# Antibody recognition of a PTS EIIB domain

A methionine beside an isoleucine gives this site a nonpolar patch on a beta strand, with charged residues and a glycine-rich turn nearby. The target is the PTS EIIB type-1 domain of the PTS system beta-glucoside-specific EIIBCA component from Dickeya chrysanthemi, and the binder is an antibody Fv. All structures and binding effects here are computed, and none has been tested by experiment.

Target sequence: MNYETLASEIRDGVGGQENIISVIHCATRLRFKLRDNTNANADALKNNPGIIMVVESGGQFQVVVGNQVADVYQALLSLDGMARFS

Starting design: VH: QVQLQQSGPRLVRPSQTLSLTCAISGDSVSKRGRVWSWIRQSPSRGLEWLGRTYYHLVFYNDYAVSVKSRITVNPDTSRNQFTLQLNSVTPEDTALYYCARDLVVGGIVKEVFAYWGQGTLVTVSS VL: QSALTQPASVSGSPGQSITISCTGTSSIIGEEAQVSWYQQHPDKAPKVLLYENSKRISGVSSRFSGSKSGNTASLTISGLQAEDQADYHCSSTDSDTGFVFGGGTKLTVL

Predicted starting complex, target first:
């Protein structure tokens, strides 16, 4: 529905843009490389209705959002200061 | 503490549906941040992940590409279990089948299988 | 692409150290991939020993250690004991769509 709000909540939940080294997406997941995973607020992320679950795998901090991940990813990159991660 | 108990028939004829059940104790199939999988093991293919189910507001499923057209994983909240259905089986589906749960650390899923059922050897034969 | 390759068998004597390798292509086990290791005794389900290349599951002996360099992960068992005789499987999850397991290694303690 409103992907800009969800994207902003995800950016903040992973510790803000300064904690993000890179982000890509797959079929259902945003896949972050973070500077420090302990700066993420995993509780806020997993309790977000737009987030299915939080996974750490493959050296990545992953936020599962479902089949609409491409739209969420584009909204994420459209946030102020986030275009550099494209 | 978390225990997975499997049940189901051990012999299935070709073209029929393989159906196995995994009953959960010490945890809940509908608890957020829990991922429940089916895995099989055969001499020719080794360990092979088949599919999973997990809950957030509704149940979601992911299936391995190799079986995606034939597999269904059905969670059942009232019985606290999840079922594997594999349609149109052939002798190549003969394997030892396991259910499993992923490791969770601090509310975060780690994609490794920390809890396993006892295994069910299913033979597909005429 | 390719499965993870493990030696079919390794052997060692009590008290020795042994290492089991797990090798694949960069798409499966490259720099960003993380490897888990499972022990499986006869007629038992696999039991995870290590995840994220080297992190031990709670209760797993420090005799089990892991590392990864390039496209090869290694499980090392020091102070080998008779109960270490089992099959050992590596796995990697560097793919959005699945889990890849190695073919397994039979460890014999002589």
């Amino acid at each position: 529905m409103n992907y800009e709000t969800l994207a902003s909540e995800i950016r903040d939940g992973v510790g803000g843009q300064e904690n993000i080294i890179s982000v890509i997406h797959c079929a259902t997941r945003l896949r972050f490389k973070l500077r420090d995973n302990t700066n993420a607020n995993a509780d806020a992320l997993k309790n977000n209705p737009g987030i299915i679950m939080v996974v750490e795998s493959g050296g990545q901090f992953q936020v599962v959002v479902g089949n609409q991940v491409a739209d969420v990813y584009q909204a994420l990159l459209s946030l102020d200061g986030m275009a550099r991660f494209s | 503490q978390v225990q997975l108990q499997q049940s189901g028939p051990r012999l299935v004829r070709p073209s029929q549906t393989l159906s196995l059940t995994c009953a959960i104790s010490g945890d809940s199939v509908s608890k957020r941040g829990r991922v429940w999988s089916w895995i099989r093991q055969s001499p020719s293919r080794g360990l092979e992940w088949l599919g999973r189910t997990y809950y957030h507001l509704v149940f979601y499923n992911d299936y391995a590409v190799s079986v995606k057209s034939r597999i269904t994983v059905n969670p059942d909240t009232s019985r606290n279990q999840f079922t594997l259905q594999l349609n149109s089986v052939t002798p190549e589906d003969t394997a030892l089948y396991y259910c499993a749960r992923d490791l969770v650390v601090g509310g975060i899923v780690k994609e490794v299988f920390a809890y396993w059922g006892q295994g069910t050897l299913v033979t597909v034969s005429s | 692409q390719s499965a993870l390759t493990q030696p079919a068998s390794v052997s060692g004597s009590p008290g020795q150290s042994i290492t089991i390798s797990c090798t694949g292509t960069s798409s499966i086990i490259g720099e960003e991939a993380q490897v888990s290791w499972y022990q499986q005794h006869p007629d038992k389900a696999p039991k995870v020993l290590l995840y994220e290349n080297s992190k031990r599951i709670s209760g797993v002996s420090s005799r089990f250690s892991g590392s990864k360099s390039g496209n090869t992960a290694s499980l090392t068992i020091s102070g080998l004991q008779a109960e270490d005789q089992a099959d050992y499987h590596c796995s990697s999850t560097d793919s959005d769509t699945g889990f890849v397991f190695g073919g397994g290694t039979k460890l014999t303690v002589l």

Residues are numbered sequentially along each chain, not by an antibody scheme. Initially, heavy-chain CDR-H2 covers target I52 and M53, CDR-H3 pairs with the backbone of target V54 and E56, and the light chain meets the turn at S57 to G59. Each variant makes one edit to the baseline, the best design so far, and is compared with it.

Variant 1. Heavy-chain Y60R replaces a CDR-H2 tyrosine that rests against target I52. The binder with this edit is predicted to underperform the baseline by a wide margin. The arginine cannot be placed reliably, so its contacts are unknown, but a flexible, charged side chain is probably a poor substitute for a ring against isoleucine. The tyrosine stays.

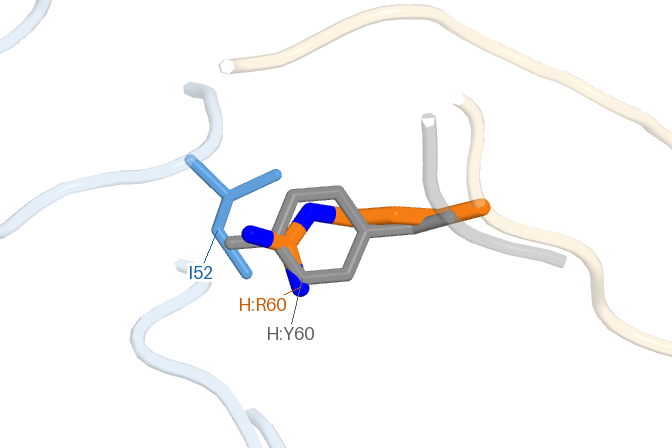
Heavy-chain Y60R is shown with target I52, the old side chain in gray, the new one in orange and the target in blue. These views use one predicted model apiece and draw its polar contacts as dashes; the discussion ignores those that don't recur across predictions.

Variant 2. Light-chain T93N changes a CDR-L3 threonine that hydrogen-bonds to target S57. The variant is expected to bind about equally well. Asparagine makes a hydrogen bond to the same serine, which suggests that one small polar residue can stand in for the other. The edit is not carried forward.

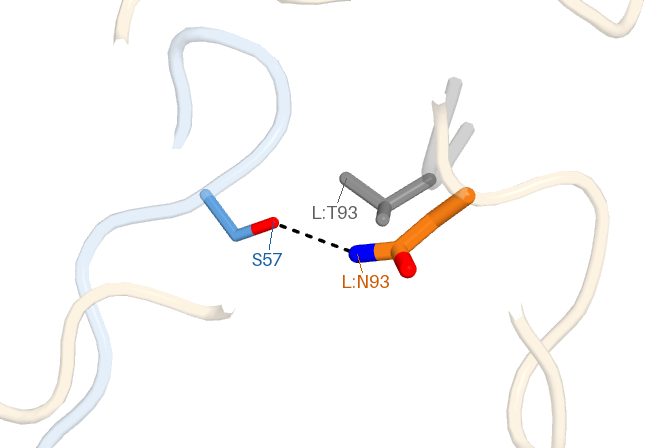
Light-chain T93N is shown with target S57.

Variant 3. Heavy-chain V109M lengthens a CDR-H3 residue that touches target V55 and forms backbone hydrogen bonds with V54 and E56. Predicted affinity decreases. Methionine keeps these contacts and also reaches target M53, while heavy-chain H56 loses its packing against target P49. The longer side chain may disturb the neighboring fit, and it lacks valine's preference for strand geometry. Valine is retained.

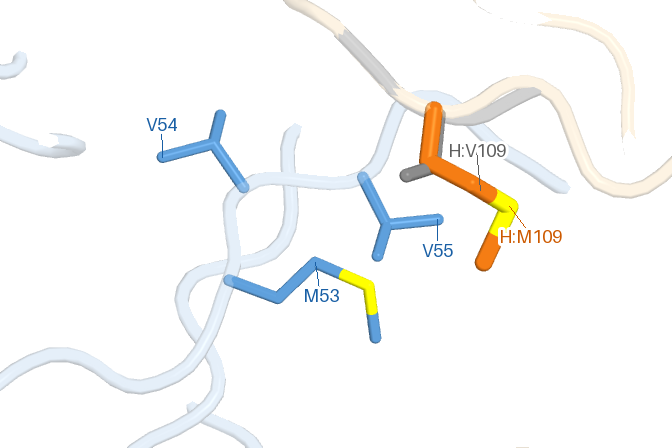
Heavy-chain V109M is shown with target M53, V54 and V55.

Variant 4. Heavy-chain Y54L removes a CDR-H2 ring that lies across target I52 and M53. The modeled interaction suffers severely. Leucine reaches only I52, heavy-chain V35 loses target M53, and heavy-chain V109 loses both its contact with target V55 and its backbone bond to E56. New contacts, from heavy-chain L57 to target P49 and light-chain D96 to target A27, do not compensate. Tyrosine appears to support the surrounding interface, and it stays.

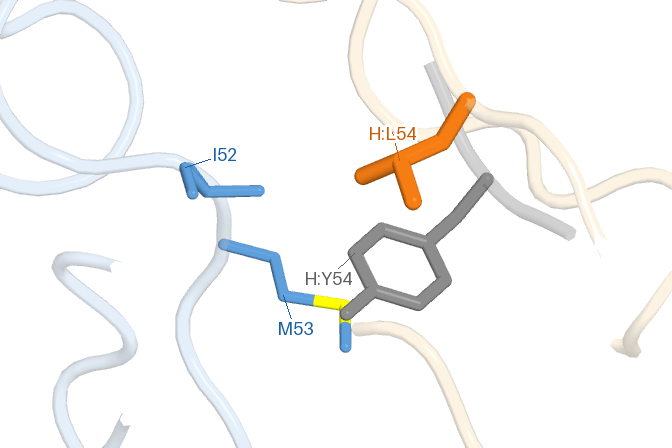
Heavy-chain Y54L is shown with target I52 and M53.

Variant 5. Heavy-chain R52L takes a positive charge out of CDR-H2, where it sits close to the likewise positive target R29. The edit is predicted to leave the binder far less able to bind. No dependable geometry emerges for the leucine, so contacts cannot explain the loss. The arginine may have a structural role that outweighs any repulsion, and it is kept.

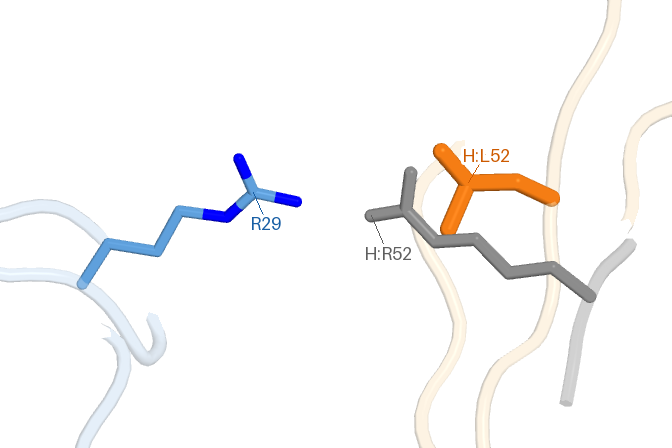
Heavy-chain R52L is shown with target R29.

Variant 6. Light-chain S95E places an acid at a CDR-L3 position that has no consistent contact with the target. The binder with this edit is predicted to outbind the baseline. The glutamate just reaches target R31, and light-chain Q34 gains a hydrogen bond to the backbone of target G59. Opposite charges attract even without close packing, which probably accounts for the gain. This variant becomes the baseline.

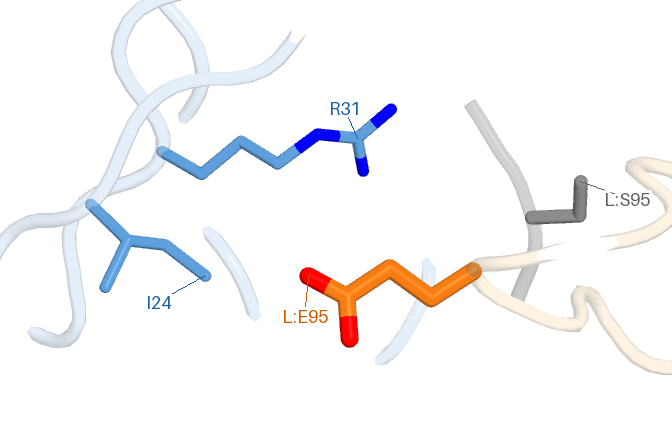
Light-chain S95E is shown with target I24 and R31.

Variant 7. Light-chain T93Q puts a longer amide in place of the threonine, which in this baseline only grazes target S57 and G58. The variant is expected to bind less well. Glutamine hydrogen-bonds to S57, while the bond from light-chain Q34 to target G59 disappears. The extra length may be awkward to fit beside the turn. The baseline is unchanged.

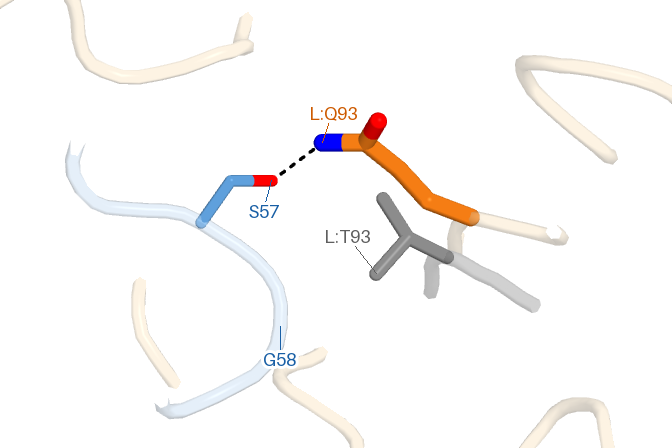
Light-chain T93Q is shown with target S57 and G58.

Variant 8. Heavy-chain I108L moves the branch point of a CDR-H3 side chain that nestles against target A42, V54, V55 and E56. Computed affinity falls sharply. Leucine keeps only V54 and E56, heavy-chain V109 shifts from target V55 to M53, and light-chain Q34 loses its bond to target G59. Since the two side chains are isomers, shape is the likely cause: branching at the beta carbon suits an extended backbone lying along a strand. The edit is dropped.

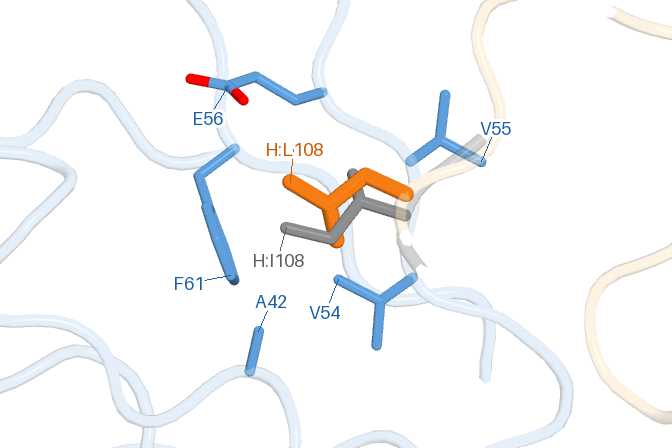
Heavy-chain I108L is shown with target A42, V54, V55, E56 and F61.

Variant 9. Light-chain Q34E converts to an acid the CDR-L1 amide that hydrogen-bonds to the backbone of target G59. The modeled interaction is essentially unaffected. Glutamate loses that bond and only brushes target E56 through G59, which suggests that the bond contributes little by itself. The baseline keeps glutamine.

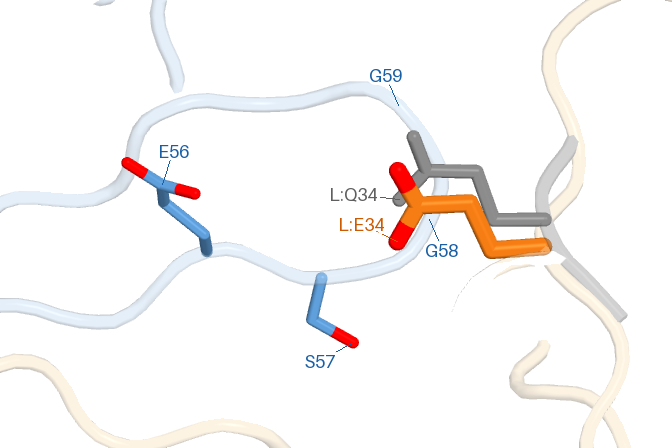
Light-chain Q34E is shown with target E56, S57, G58 and G59.

Variant 10. Heavy-chain Y54F removes just the hydroxyl from the ring on target I52 and M53. The edit is predicted to leave the binder much less able to bind. Phenylalanine still touches both residues, heavy-chain H56 gains a hydrogen bond to the backbone of target I52, and light-chain Q34 loses its bond to target G59. These shifts hardly explain so large a loss. Together with the leucine result, it suggests that the hydroxyl matters, although no target partner for it is evident. Tyrosine stays.

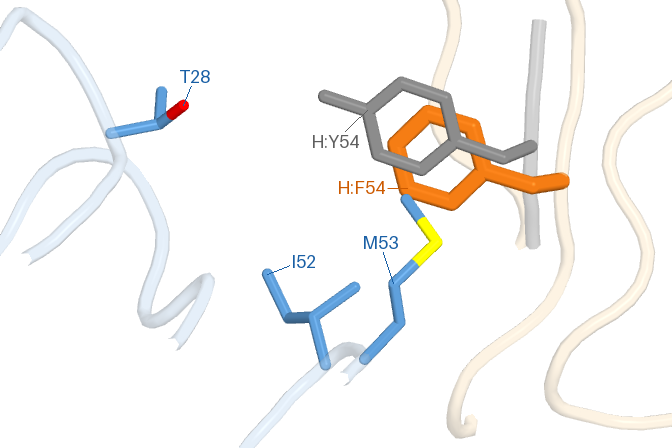
Heavy-chain Y54F is shown with target T28, I52 and M53.

Variant 11. Light-chain A33H enlarges a CDR-L1 residue that makes no regular contact with the target. The binder with this edit is predicted to fall far short of the baseline. Histidine does not engage the target either, yet heavy-chain V109, K110 and E111 lose packing against target V55, E56 and S57, respectively. The added bulk may displace CDR-H3 from within the antibody. Alanine is retained.

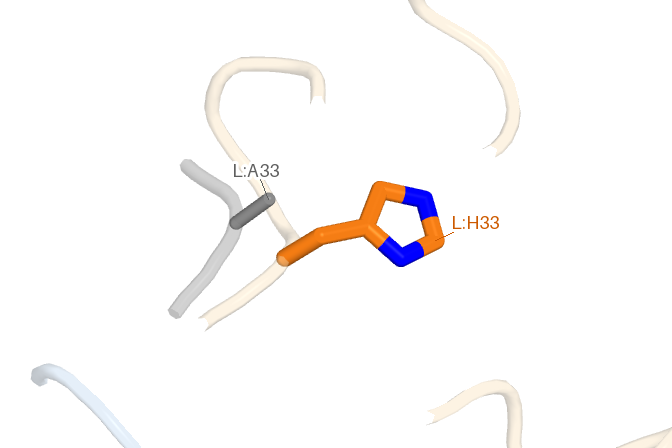
Light-chain A33H is shown with the old binder laid onto the new pose and no target residue near enough to draw.

Variant 12. Heavy-chain G107A adds a methyl group to a CDR-H3 glycine that lightly touches target K46 and V54. The variant is expected to bind far better. Alanine settles against A42, D43 and K46 on the target's helix, although heavy-chain R34 now lies near the like charge of K46. The methyl probably fills a small gap and may also stiffen the loop. This variant becomes the baseline.

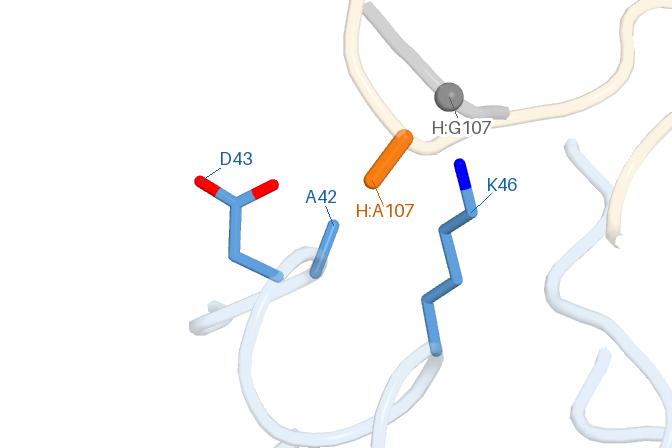
Heavy-chain G107A is shown with target A42, D43 and K46.

Variant 13. Light-chain D94L puts a hydrophobic side chain in place of a CDR-L3 aspartate with no lasting target contact. Predicted affinity decreases. Leucine also stays clear of the target, while heavy-chain I108 loses contact with target V54 and light-chain Q34 loses its bond to target G59. The cause is unclear, though the aspartate may help shape its loop. The edit is set aside.

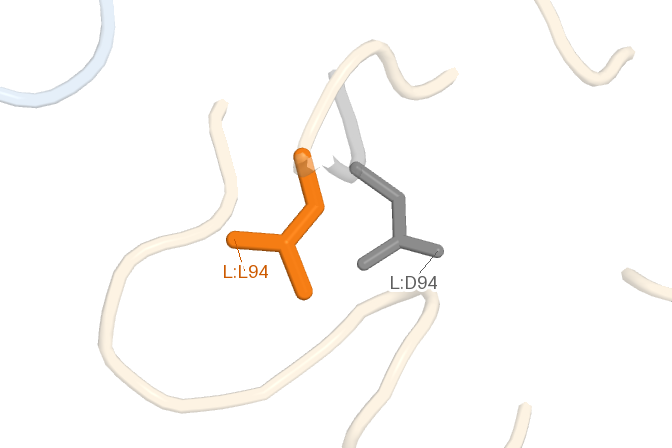
Light-chain D94L is shown with no target residue near enough to draw.

Variant 14. Light-chain T93V exchanges a hydroxyl for a methyl in the threonine, which in the current baseline hydrogen-bonds to target S57. The modeled interaction benefits. Valine only skims S57, light-chain E95 now lies against target R31, and heavy-chain I108 loses contact with target V54. Asparagine and glutamine both bond to S57 without a predicted gain, so a compact fit seems to matter more here than the hydrogen bond. This variant becomes the baseline.

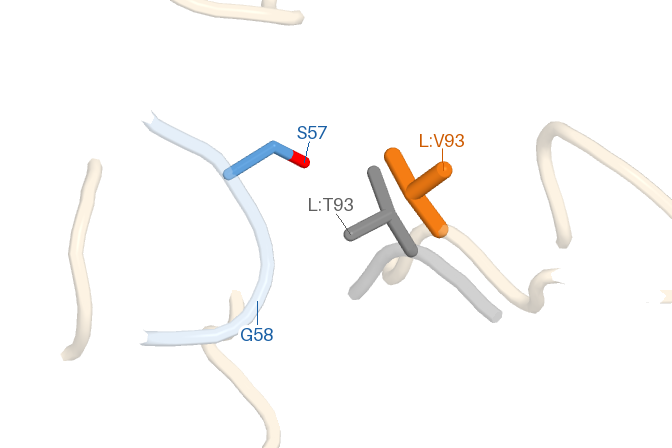
Light-chain T93V is shown with target S57 and G58.

Variant 15. Heavy-chain I108V trims one carbon from the isoleucine, which now touches target A42, V55 and E56. The edit is predicted to leave the binder about as able to bind as before. Valine gives up A42, picks up V54 and keeps the other two. The contrast with leucine supports the idea that beta branching counts for more than size. Isoleucine remains.

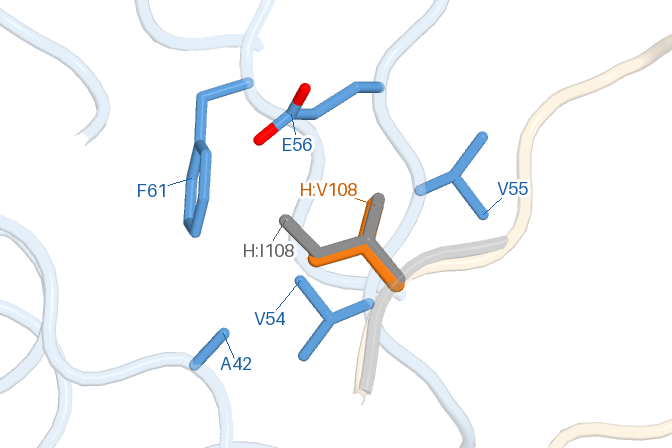
Heavy-chain I108V is shown with target A42, V54, V55, E56 and F61.

Variant 16. Light-chain E52V removes a CDR-L2 acid that sits near another acid, target E56. The binder with this edit is predicted to underperform the baseline. Valine makes no stable target contact, and nothing in the contacts accounts for the loss. The glutamate may help organize nearby polar groups in the antibody. It is kept.

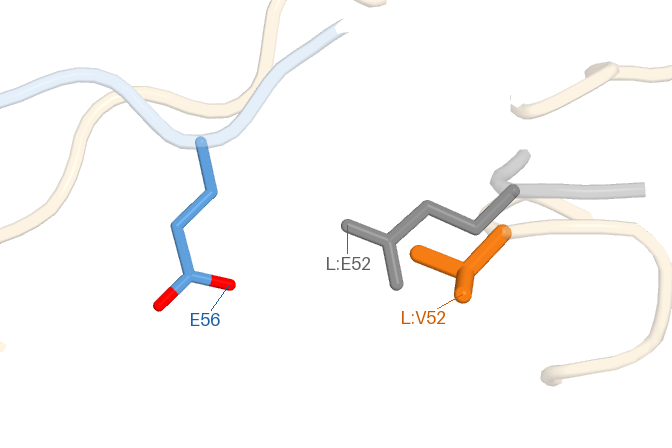
Light-chain E52V is shown with target E56.

The best design overall is variant 14, which carries heavy-chain G107A with light-chain T93V and S95E. It is predicted to bind far better than the starting design, and its interface is modeled with confidence.

Final design: VH: QVQLQQSGPRLVRPSQTLSLTCAISGDSVSKRGRVWSWIRQSPSRGLEWLGRTYYHLVFYNDYAVSVKSRITVNPDTSRNQFTLQLNSVTPEDTALYYCARDLVVGAIVKEVFAYWGQGTLVTVSS VL: QSALTQPASVSGSPGQSITISCTGTSSIIGEEAQVSWYQQHPDKAPKVLLYENSKRISGVSSRFSGSKSGNTASLTISGLQAEDQADYHCSSVDEDTGFVFGGGTKLTVL

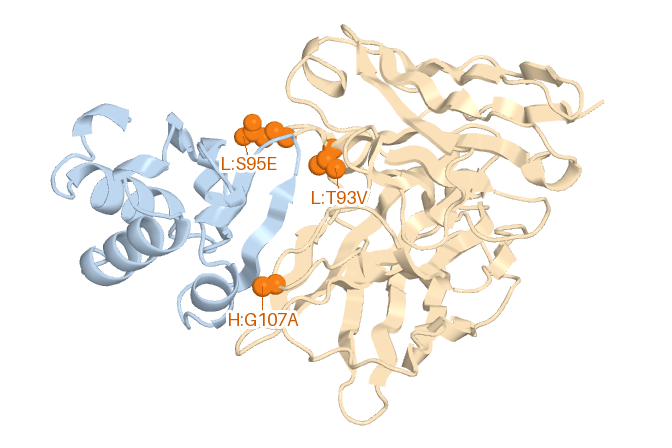
The whole final complex is shown with the target in pale blue, the binder in pale orange and the side chains that differ from the start as orange spheres.

The predictions favor a binder that lays CDR-H3 along the target strand at V54 to E56. In the heavy chain, this calls for alanine at 107 against the target helix, beta-branched isoleucine or valine at 108, and valine at 109, where the backbones pair. Heavy-chain K110 and E111 add modeled salt bridges to target E56 and R29, although no variant tests them. Over the nonpolar patch at target I52 and M53, the predictions favor tyrosine at heavy-chain 54 and 60, and even phenylalanine is a poor substitute at 54. In the light chain, they favor a compact valine at 93 beside the turn and a glutamate at 95 facing target R31, while position 34 accepts either glutamine or glutamate.

The predictions argue against leucine at heavy-chain 108 and against added bulk at heavy-chain 109 or light-chain 33. They also disfavor hydrophobic replacements for heavy-chain R52 and light-chain E52 and D94, even though the first two face like charges and the third has no regular contact with the target.